Researcher: The target is (3R)-hydroxymyristoyl-[ACP] dehydratase from Flavobacteriaceae: MILHNFYRITQKSVTAQQRTTEIEINKDHEIYNGHFPGRPVTPGVVLMQLFKEEVERHFQKQLQLVRAENVKFMAVCNPSEDAKVILESEIEETGEFIKLKGLAKNGKGNVLKISSLYRILS

The starting binder is a nanobody, numbered sequentially along its chain: EVQLVESGGGLVQPGGSLRLSCAASGFTDDNLAESWVRQAPGKGLEWVATIIPSRGSTYYVDSVKGRFTISRDNAKKSLYLQMNSLRAEDTAVYYCARTFYEFYNGKLKVYILHRGQGTLVTVSS

Backbone model:
């Protein structure tokens, strides 16, 4: 996991195949001042990294992203407007691979929908 | 635990050269790159250069193209910035950084994940 001091978990609900996590994003994180070029919004690749960390936390293992498919960015995530994000994860382990279907939401609606495949490294 | 330590800064005359070094961890994620950013006195951060190790590609801000070269030595786990033909406007604290990157409409976007403490470069007569 690499998103240090970016967010904190405020609630979670976990089963073997499903994970719902509410996070609060640190709106003062350096990533909002160190982006080039553009406006200080949550980058799409950071939103994708949140789901990788959800899966890494779920299995307590280090993962490698093999591919991301069906990635749809549906809204801007600006933590100065709304720092709360709900991460919904459907998780399926198949041998050395993990499949994720993820949906990120905030108070205004859906933010990101993604399907990802990870390989277990440890 | 990522640790980034810059070195090689100093005082140099206009037209001179410096080589900055950064001891950096090996790169293991397709969404991460290594970058140099700088901050001139009283100014905000400015992106300077990025190397994407998985692709071997390099990218530069227009003001340094042809003068600066970013490179990486994988065996030494080191990132470098060769700065030639230095100008007074290159005076800044230079930071090496691990960065997210993405392409939008063919343009590179770079986001700082971690940076070091910086090394000061002063270009002055």
């Amino acid at each position: 996991m690499i998103l240090h001091n970016f967010y904190r978990i405020t609630q979670k609900s976990v089963t073997a195949q499903q994970r719902t996590t509410e996070i609060e994003i640190n709106k003062d994180h350096e990533i909002y001042n160190g982006h080039f070029p553009g406006r200080p919004v949550t980058p799409g690749v950071v939103l994708m990294q949140l789901f990788k960390e959800e899966v890494e936390r779920h299995f307590q293992k280090q993962l490698q992203l093999v591919r991301a498919e069906n990635v749809k960015f549906m809204a801007v995530c600006n933590p100065s407007e709304d720092a709360k994000v709900i991460l919904e994860s459907e998780i399926e382990e198949t041998g050395e691979f993990i499949k994720l279907k993820g949906l990120a939401k905030n108070g205004k609606g859906n933010v990101l929908k993604i399907s990802s495949l990870y390989r277990i490294l440890s | 635990e990522v640790q980034l330590v810059e070195s090689g800064g100093g005082l140099v005359q206009p037209g001179g050269s410096l080589r900055l070094s950064c001891a950096a961890s090996g790169f293991t994620d397709d969404n991460l790159a290594e970058s140099w950013v700088r901050q001139a006195p009283g100014k905000g951060l400015e992106w300077v250069a990025t190397i994407i190790p998985s692709r071997g590609s390099t990218y530069y801000v227009d003001s340094v193209k042809g003068r600066f070269t970013i490179s990486r030595d994988n065996a030494k786990k080191s990132l470098y910035l060769q700065m030639n033909s230095l100008r007074a406007e290159d005076t800044a604290v230079y930071y090496c950084a691990r960065t997210f990157y993405e392409f939008y409409n063919g343009k590179l976007k770079v986001y700082i994940l971690h940076r070091g403490q910086g090394t000061l470069v002063t270009v002055s007569s």

Modeller: Every structure and effect on binding here is computed rather than measured.

Researcher: If we change the binder's Tyr111 to Asn, do we lose affinity?

Modeller: Yes, predicted affinity falls. Tyr111, in the CDR3 loop, rests against the target's Ile31 and Pro43. The mutant has no reliable pose, but small, polar Asn probably cannot cover that nonpolar patch. The starting design remains our reference, the best so far.

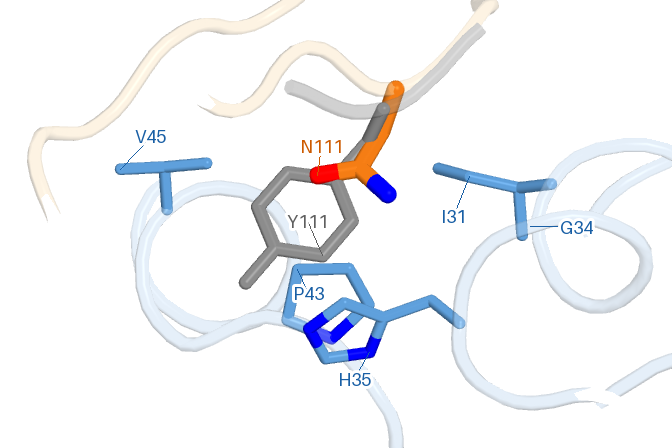
Tyr111 to Asn, with the old side chain gray, the new one orange, and target residues including Ile31 and Pro43 blue. Throughout, dashed lines are the polar contacts of just the one model drawn; the text follows the consensus of the predictions, so the two can differ.

Researcher: How does binding shift, if at all, with Leu113 to Gln?

Modeller: It shifts downward in the prediction. This CDR3 leucine touches the target's Ile2 and Leu3. The mutant's placement is uncertain, though an amide is a plausible mismatch for those hydrophobic neighbours.

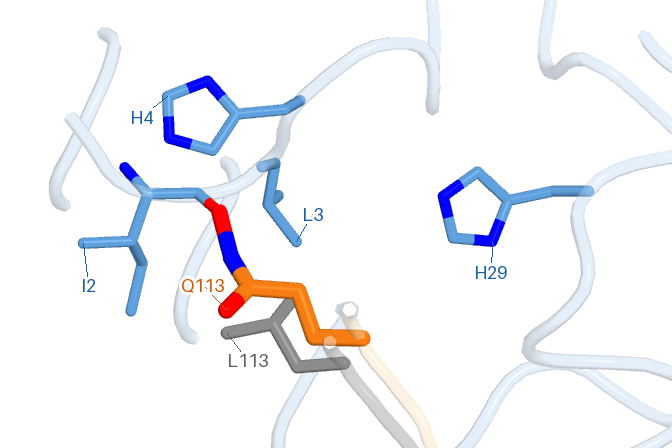
Leu113 to Gln, with target Ile2, Leu3, His4 and His29.

Researcher: Does Phe100 to Trp with Ile112 to Ser tend to improve or spoil binding?

Modeller: It tends to spoil predicted binding. In CDR3, Phe100 contacts the target's Ile2, Leu3, Ile31, Val45, Val46 and Gln49, while Ile112 lies against target Glu30. Trp may be too bulky or Ser too small, but no dependable structure emerges and the effects cannot be separated.

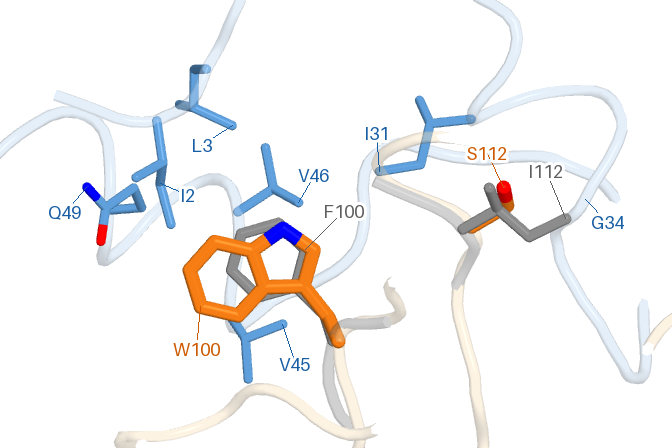
Phe100 to Trp and Ile112 to Ser, with target residues including Ile2, Ile31 and Val45.

Researcher: Does Asn31 to Phe, in CDR1, impair binding?

Modeller: No, it improves predicted binding. Asn31 has no consistent partner, whereas Phe reaches the target's helical Val45, Met48 and Gln49 and its strand residue Leu65, probably burying nonpolar surface. The binder's Asp30 also gains contact with target Gln64 and Leu65, including a hydrogen bond to the Leu65 backbone. This mutant becomes the reference.

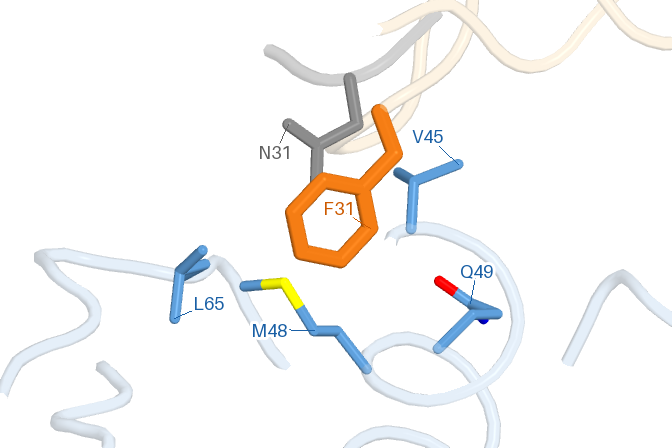
Asn31 to Phe, with target Val45, Met48, Gln49 and Leu65.

Researcher: If we combine Asp29 to Phe with Leu113 to Ile, do we lose affinity?

Modeller: Yes, computed affinity falls sharply. Phe cannot keep the salt bridge from CDR1's Asp29 to target Lys52, and Ile branches differently from Leu, perhaps fitting less well beside target Ile2 and Leu3. Either could matter, and the mutant cannot be placed reliably.

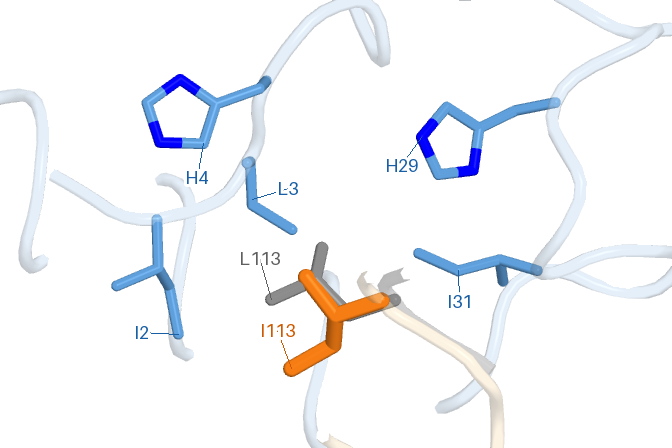
Leu113 to Ile, with target residues including Ile2 and Leu3.

Researcher: Which way, if any, does binding shift with Asp29 to Asn plus Tyr101 to His?

Modeller: Predicted binding shifts downward. Asn29 trades the salt bridge for contact with target Ile2 and a hydrogen bond to target Gln49. CDR3 position 101 only grazes target Val45 either way. Binder Ile112 gains a backbone hydrogen bond with target Gly34, while binder Asp30 leaves target Gln64. The lost charge is a plausible cause, but His101 may contribute.

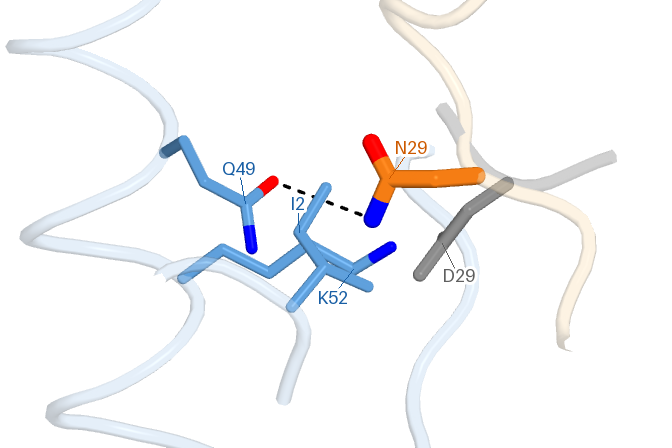
Asp29 to Asn, with target Ile2, Gln49 and Lys52.

Researcher: Does Phe31 to Met improve or spoil binding?

Modeller: It is predicted to spoil it. Met keeps the target's Val45 and Gln49 but loses Met48 and Leu65, and binder Asp30 loses its hold on the target strand. The rigid ring seems to span helix and strand better than a flexible chain.

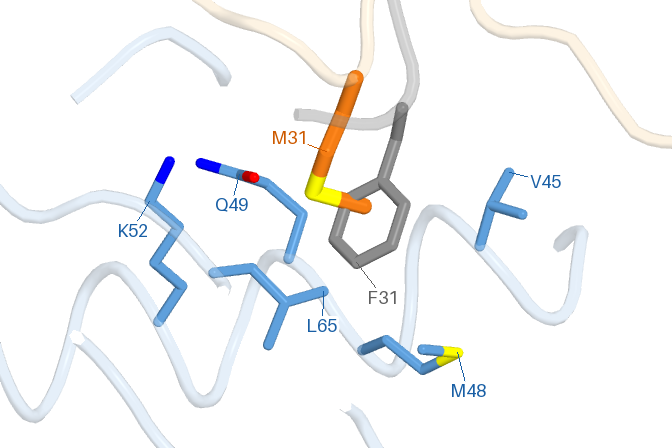
Phe31 to Met, with target residues including Val45, Met48, Gln49 and Leu65.

Researcher: Does Ile112 to Arg impair binding?

Modeller: Yes, modelled binding is impaired. Arg keeps contact with target Glu30 and adds a salt bridge to it, while binder Tyr111 gains target His35. However, the reference's backbone hydrogen bond from position 112 to target Ile31 disappears. The new charge pair apparently does not repay that loss.

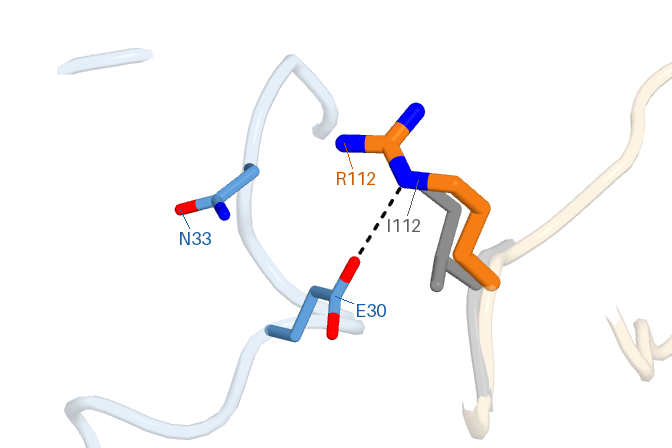
Ile112 to Arg, with target Glu30 and Asn33.

Researcher: Do we lose affinity with Tyr101 to Arg?

Modeller: Yes, predicted affinity drops. Both side chains merely brush target Val45, so local contacts do not explain it. Binder Tyr111 gains target His35, but binder Asp30 loses its salt bridge to target Lys52, its Gln64 contact and its Leu65 hydrogen bond, suggesting an indirect effect.

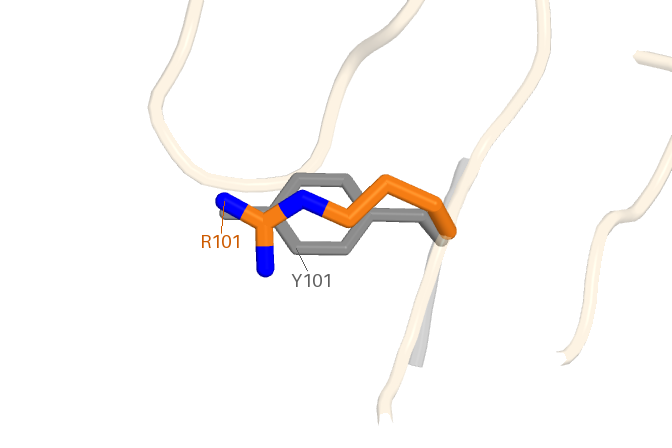
Tyr101 to Arg, with no target residue close enough to draw.

Researcher: How does binding respond to Asp30 to Pro?

Modeller: It shifts downward in the model. Pro still touches target Leu65, but the hydrogen bond there, the Lys52 salt bridge and the Gln64 contact are gone, consistent with losing the carboxylate and backbone NH. Binder Phe31 also loses target Gln49, although binder Tyr111 gains target His35.

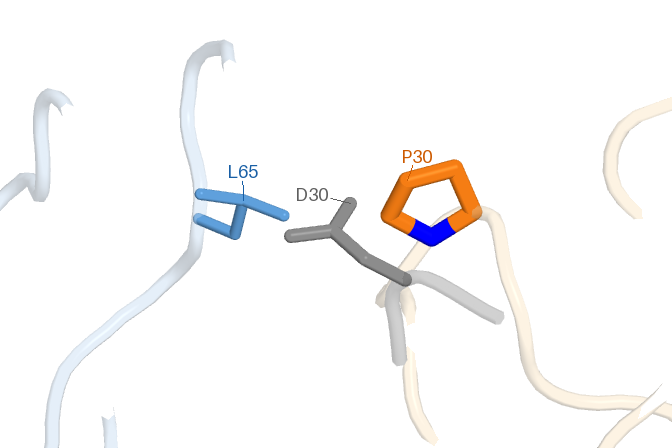
Asp30 to Pro beside target Leu65, with the old binder laid onto the new pose.

Researcher: Does Leu32 to Trp together with Ile112 to Arg improve or spoil binding?

Modeller: It spoils predicted binding badly, leaving no trustworthy pose. In the reference, CDR1's Leu32 touches target Ile2, and Ile112 meets target Glu30 and Ile31. Arg112 alone costs less, so Trp32 appears to add harm in this pairing, perhaps through crowding.

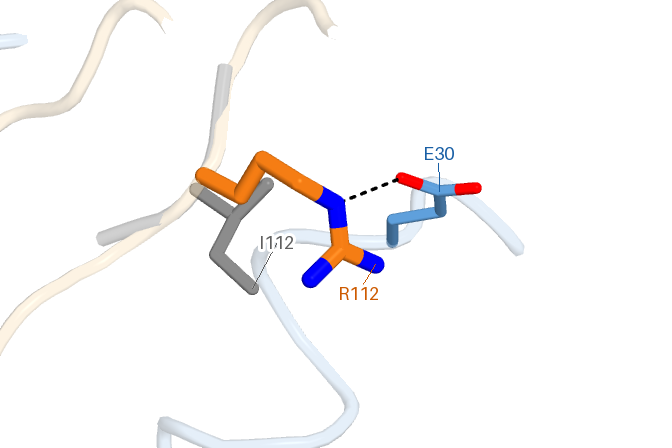
Ile112 to Arg, with target Glu30.

Researcher: Does Leu32 to Val with Phe100 to Leu impair binding?

Modeller: No, computed binding improves. Val32 only skims target Ile2, and Leu100 keeps just target Val45 and Val46. Meanwhile, binder Phe27 gains target Ile2 and binder Tyr111 gains target Val45. Smaller side chains may let their neighbours settle closer, though neither mutation can take the credit alone. Both join the reference.

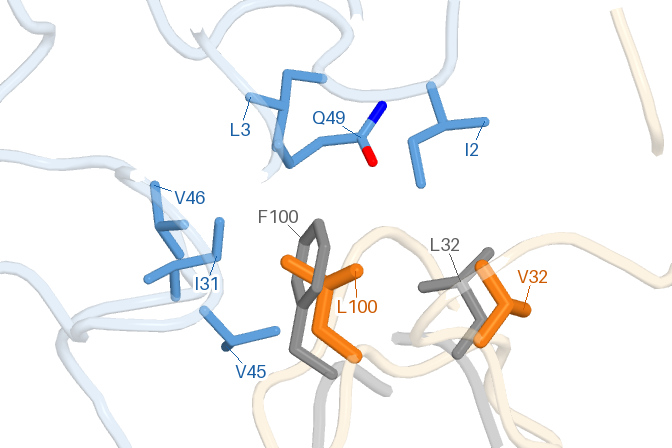
Leu32 to Val and Phe100 to Leu, with target residues including Ile2, Val45 and Val46.

Researcher: If we change Tyr104 to Ile, do we lose affinity?

Modeller: No, we are predicted to gain it. Neither residue at this CDR3 position touches the target consistently, so the contacts offer no explanation. Ile104 is carried into the reference.

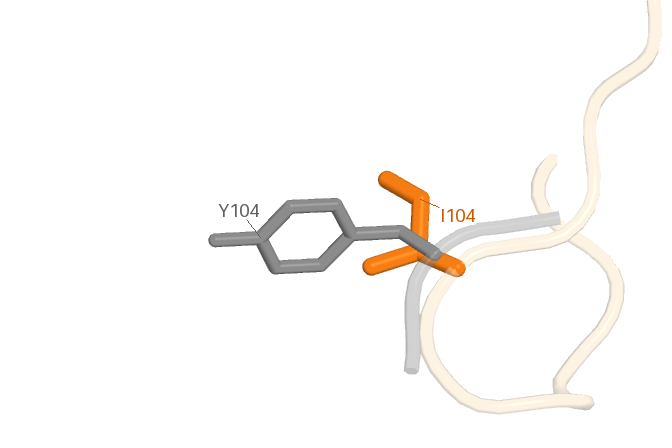
Tyr104 to Ile, with no target residue near enough to show.

Researcher: Does binding shift with Leu113 to Trp?

Modeller: It shifts far downward in the prediction. Trp keeps the contact with target Ile2 and adds a hydrogen bond to its backbone, and binder Tyr111 gains target His35. But binder Leu100 loses target Val45, and binder Ile112 and Arg115 stop packing against target Glu30. The large ring probably displaces its neighbours.

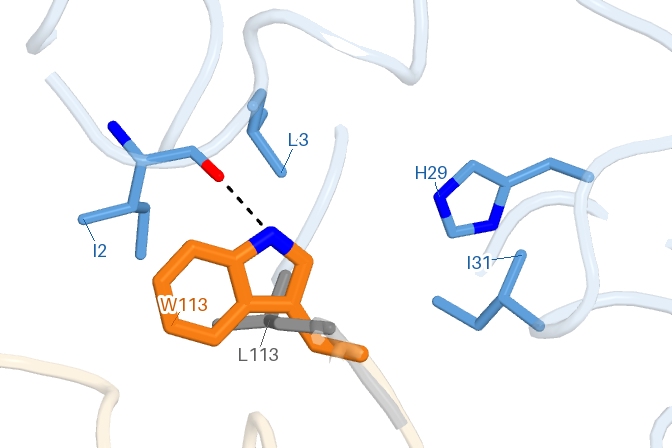
Leu113 to Trp, with target Ile2, Leu3, His29 and Ile31.

Researcher: Does Ile112 to Ala tend to improve or spoil binding?

Modeller: It is expected to spoil it severely. Ala scarcely reaches target Glu30, and the binder shifts. Its Phe27 moves from target Ile2 to Leu121, and its Asp30 loses target Lys52 and Gln64. Binder Leu100 gains target Gln49, and binder His114 hydrogen-bonds to target His4, apparently without compensating. Ile's bulk may help hold the binder's orientation.

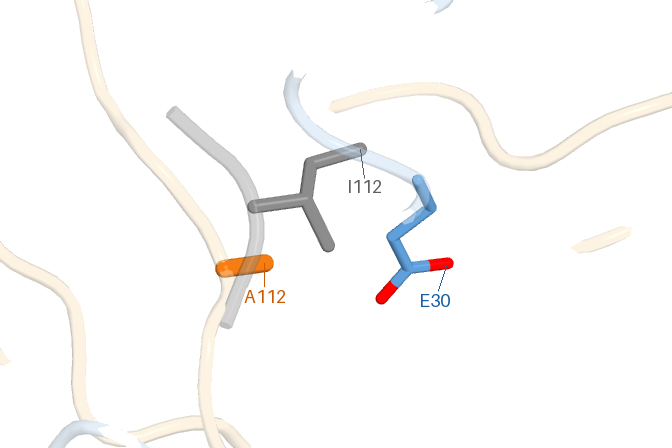
Ile112 to Ala, with target Glu30.

Researcher: Does Tyr101 to Val with Tyr111 to Leu impair binding?

Modeller: Yes, predicted binding is greatly impaired, and the pose is unresolved. Tyr111 covers target Ile31, Pro43 and Val45, which Leu may not match. Tyr101 hardly meets target Val45, yet replacing it with Arg also hurts, so either mutation could be responsible.

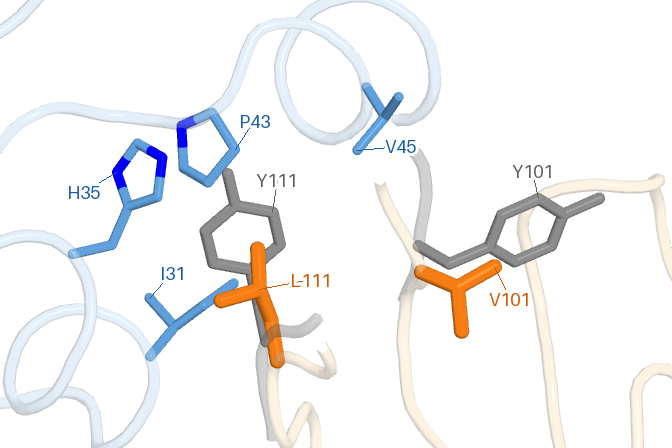
Tyr101 to Val and Tyr111 to Leu, with target Ile31, His35, Pro43 and Val45.

Researcher: Which design ranks best overall?

Modeller: The one carrying Asn31 to Phe, Leu32 to Val, Phe100 to Leu and Tyr104 to Ile. Its predicted binding is far better than the start's, with moderate confidence in the interface: EVQLVESGGGLVQPGGSLRLSCAASGFTDDFVAESWVRQAPGKGLEWVATIIPSRGSTYYVDSVKGRFTISRDNAKKSLYLQMNSLRAEDTAVYYCARTLYEFINGKLKVYILHRGQGTLVTVSS

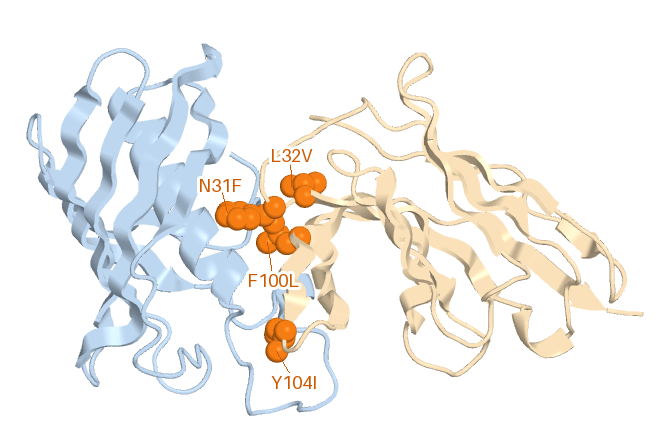
The final complex, with the target pale blue, the binder pale orange and side chains that differ from the start as orange spheres.

Researcher: What does this target want from a binder?

Modeller: In CDR1, the predictions favor an aromatic Phe31 spanning the target's helix and Leu65, with acidic Asp29 and Asp30 facing target Lys52. In CDR3, they favor the Tyr111 ring over target Ile31, Pro43 and Val45, and medium-sized hydrophobic residues nearby: Ile112 at target Glu30, Leu113 at target Ile2, and Leu100, paired with binder Val32, at target Val45 and Val46. Tyr101 and Ile104 are preferred despite little direct contact.

The final model also places binder Glu1 at target His4, Phe27 at target Ile2, Glu102 at target Val45 and Arg115 in a salt bridge with target Glu30, though no mutant tests these.

The predictions disfavor removing the CDR1 charges, replacing the rings at 31 or 111, shrinking or charging position 112, and making 113 polar or bulky. Trp at 32 or 100 also fares poorly in the pairs tried. An added salt bridge or hydrogen bond need not help when existing contacts are lost with it.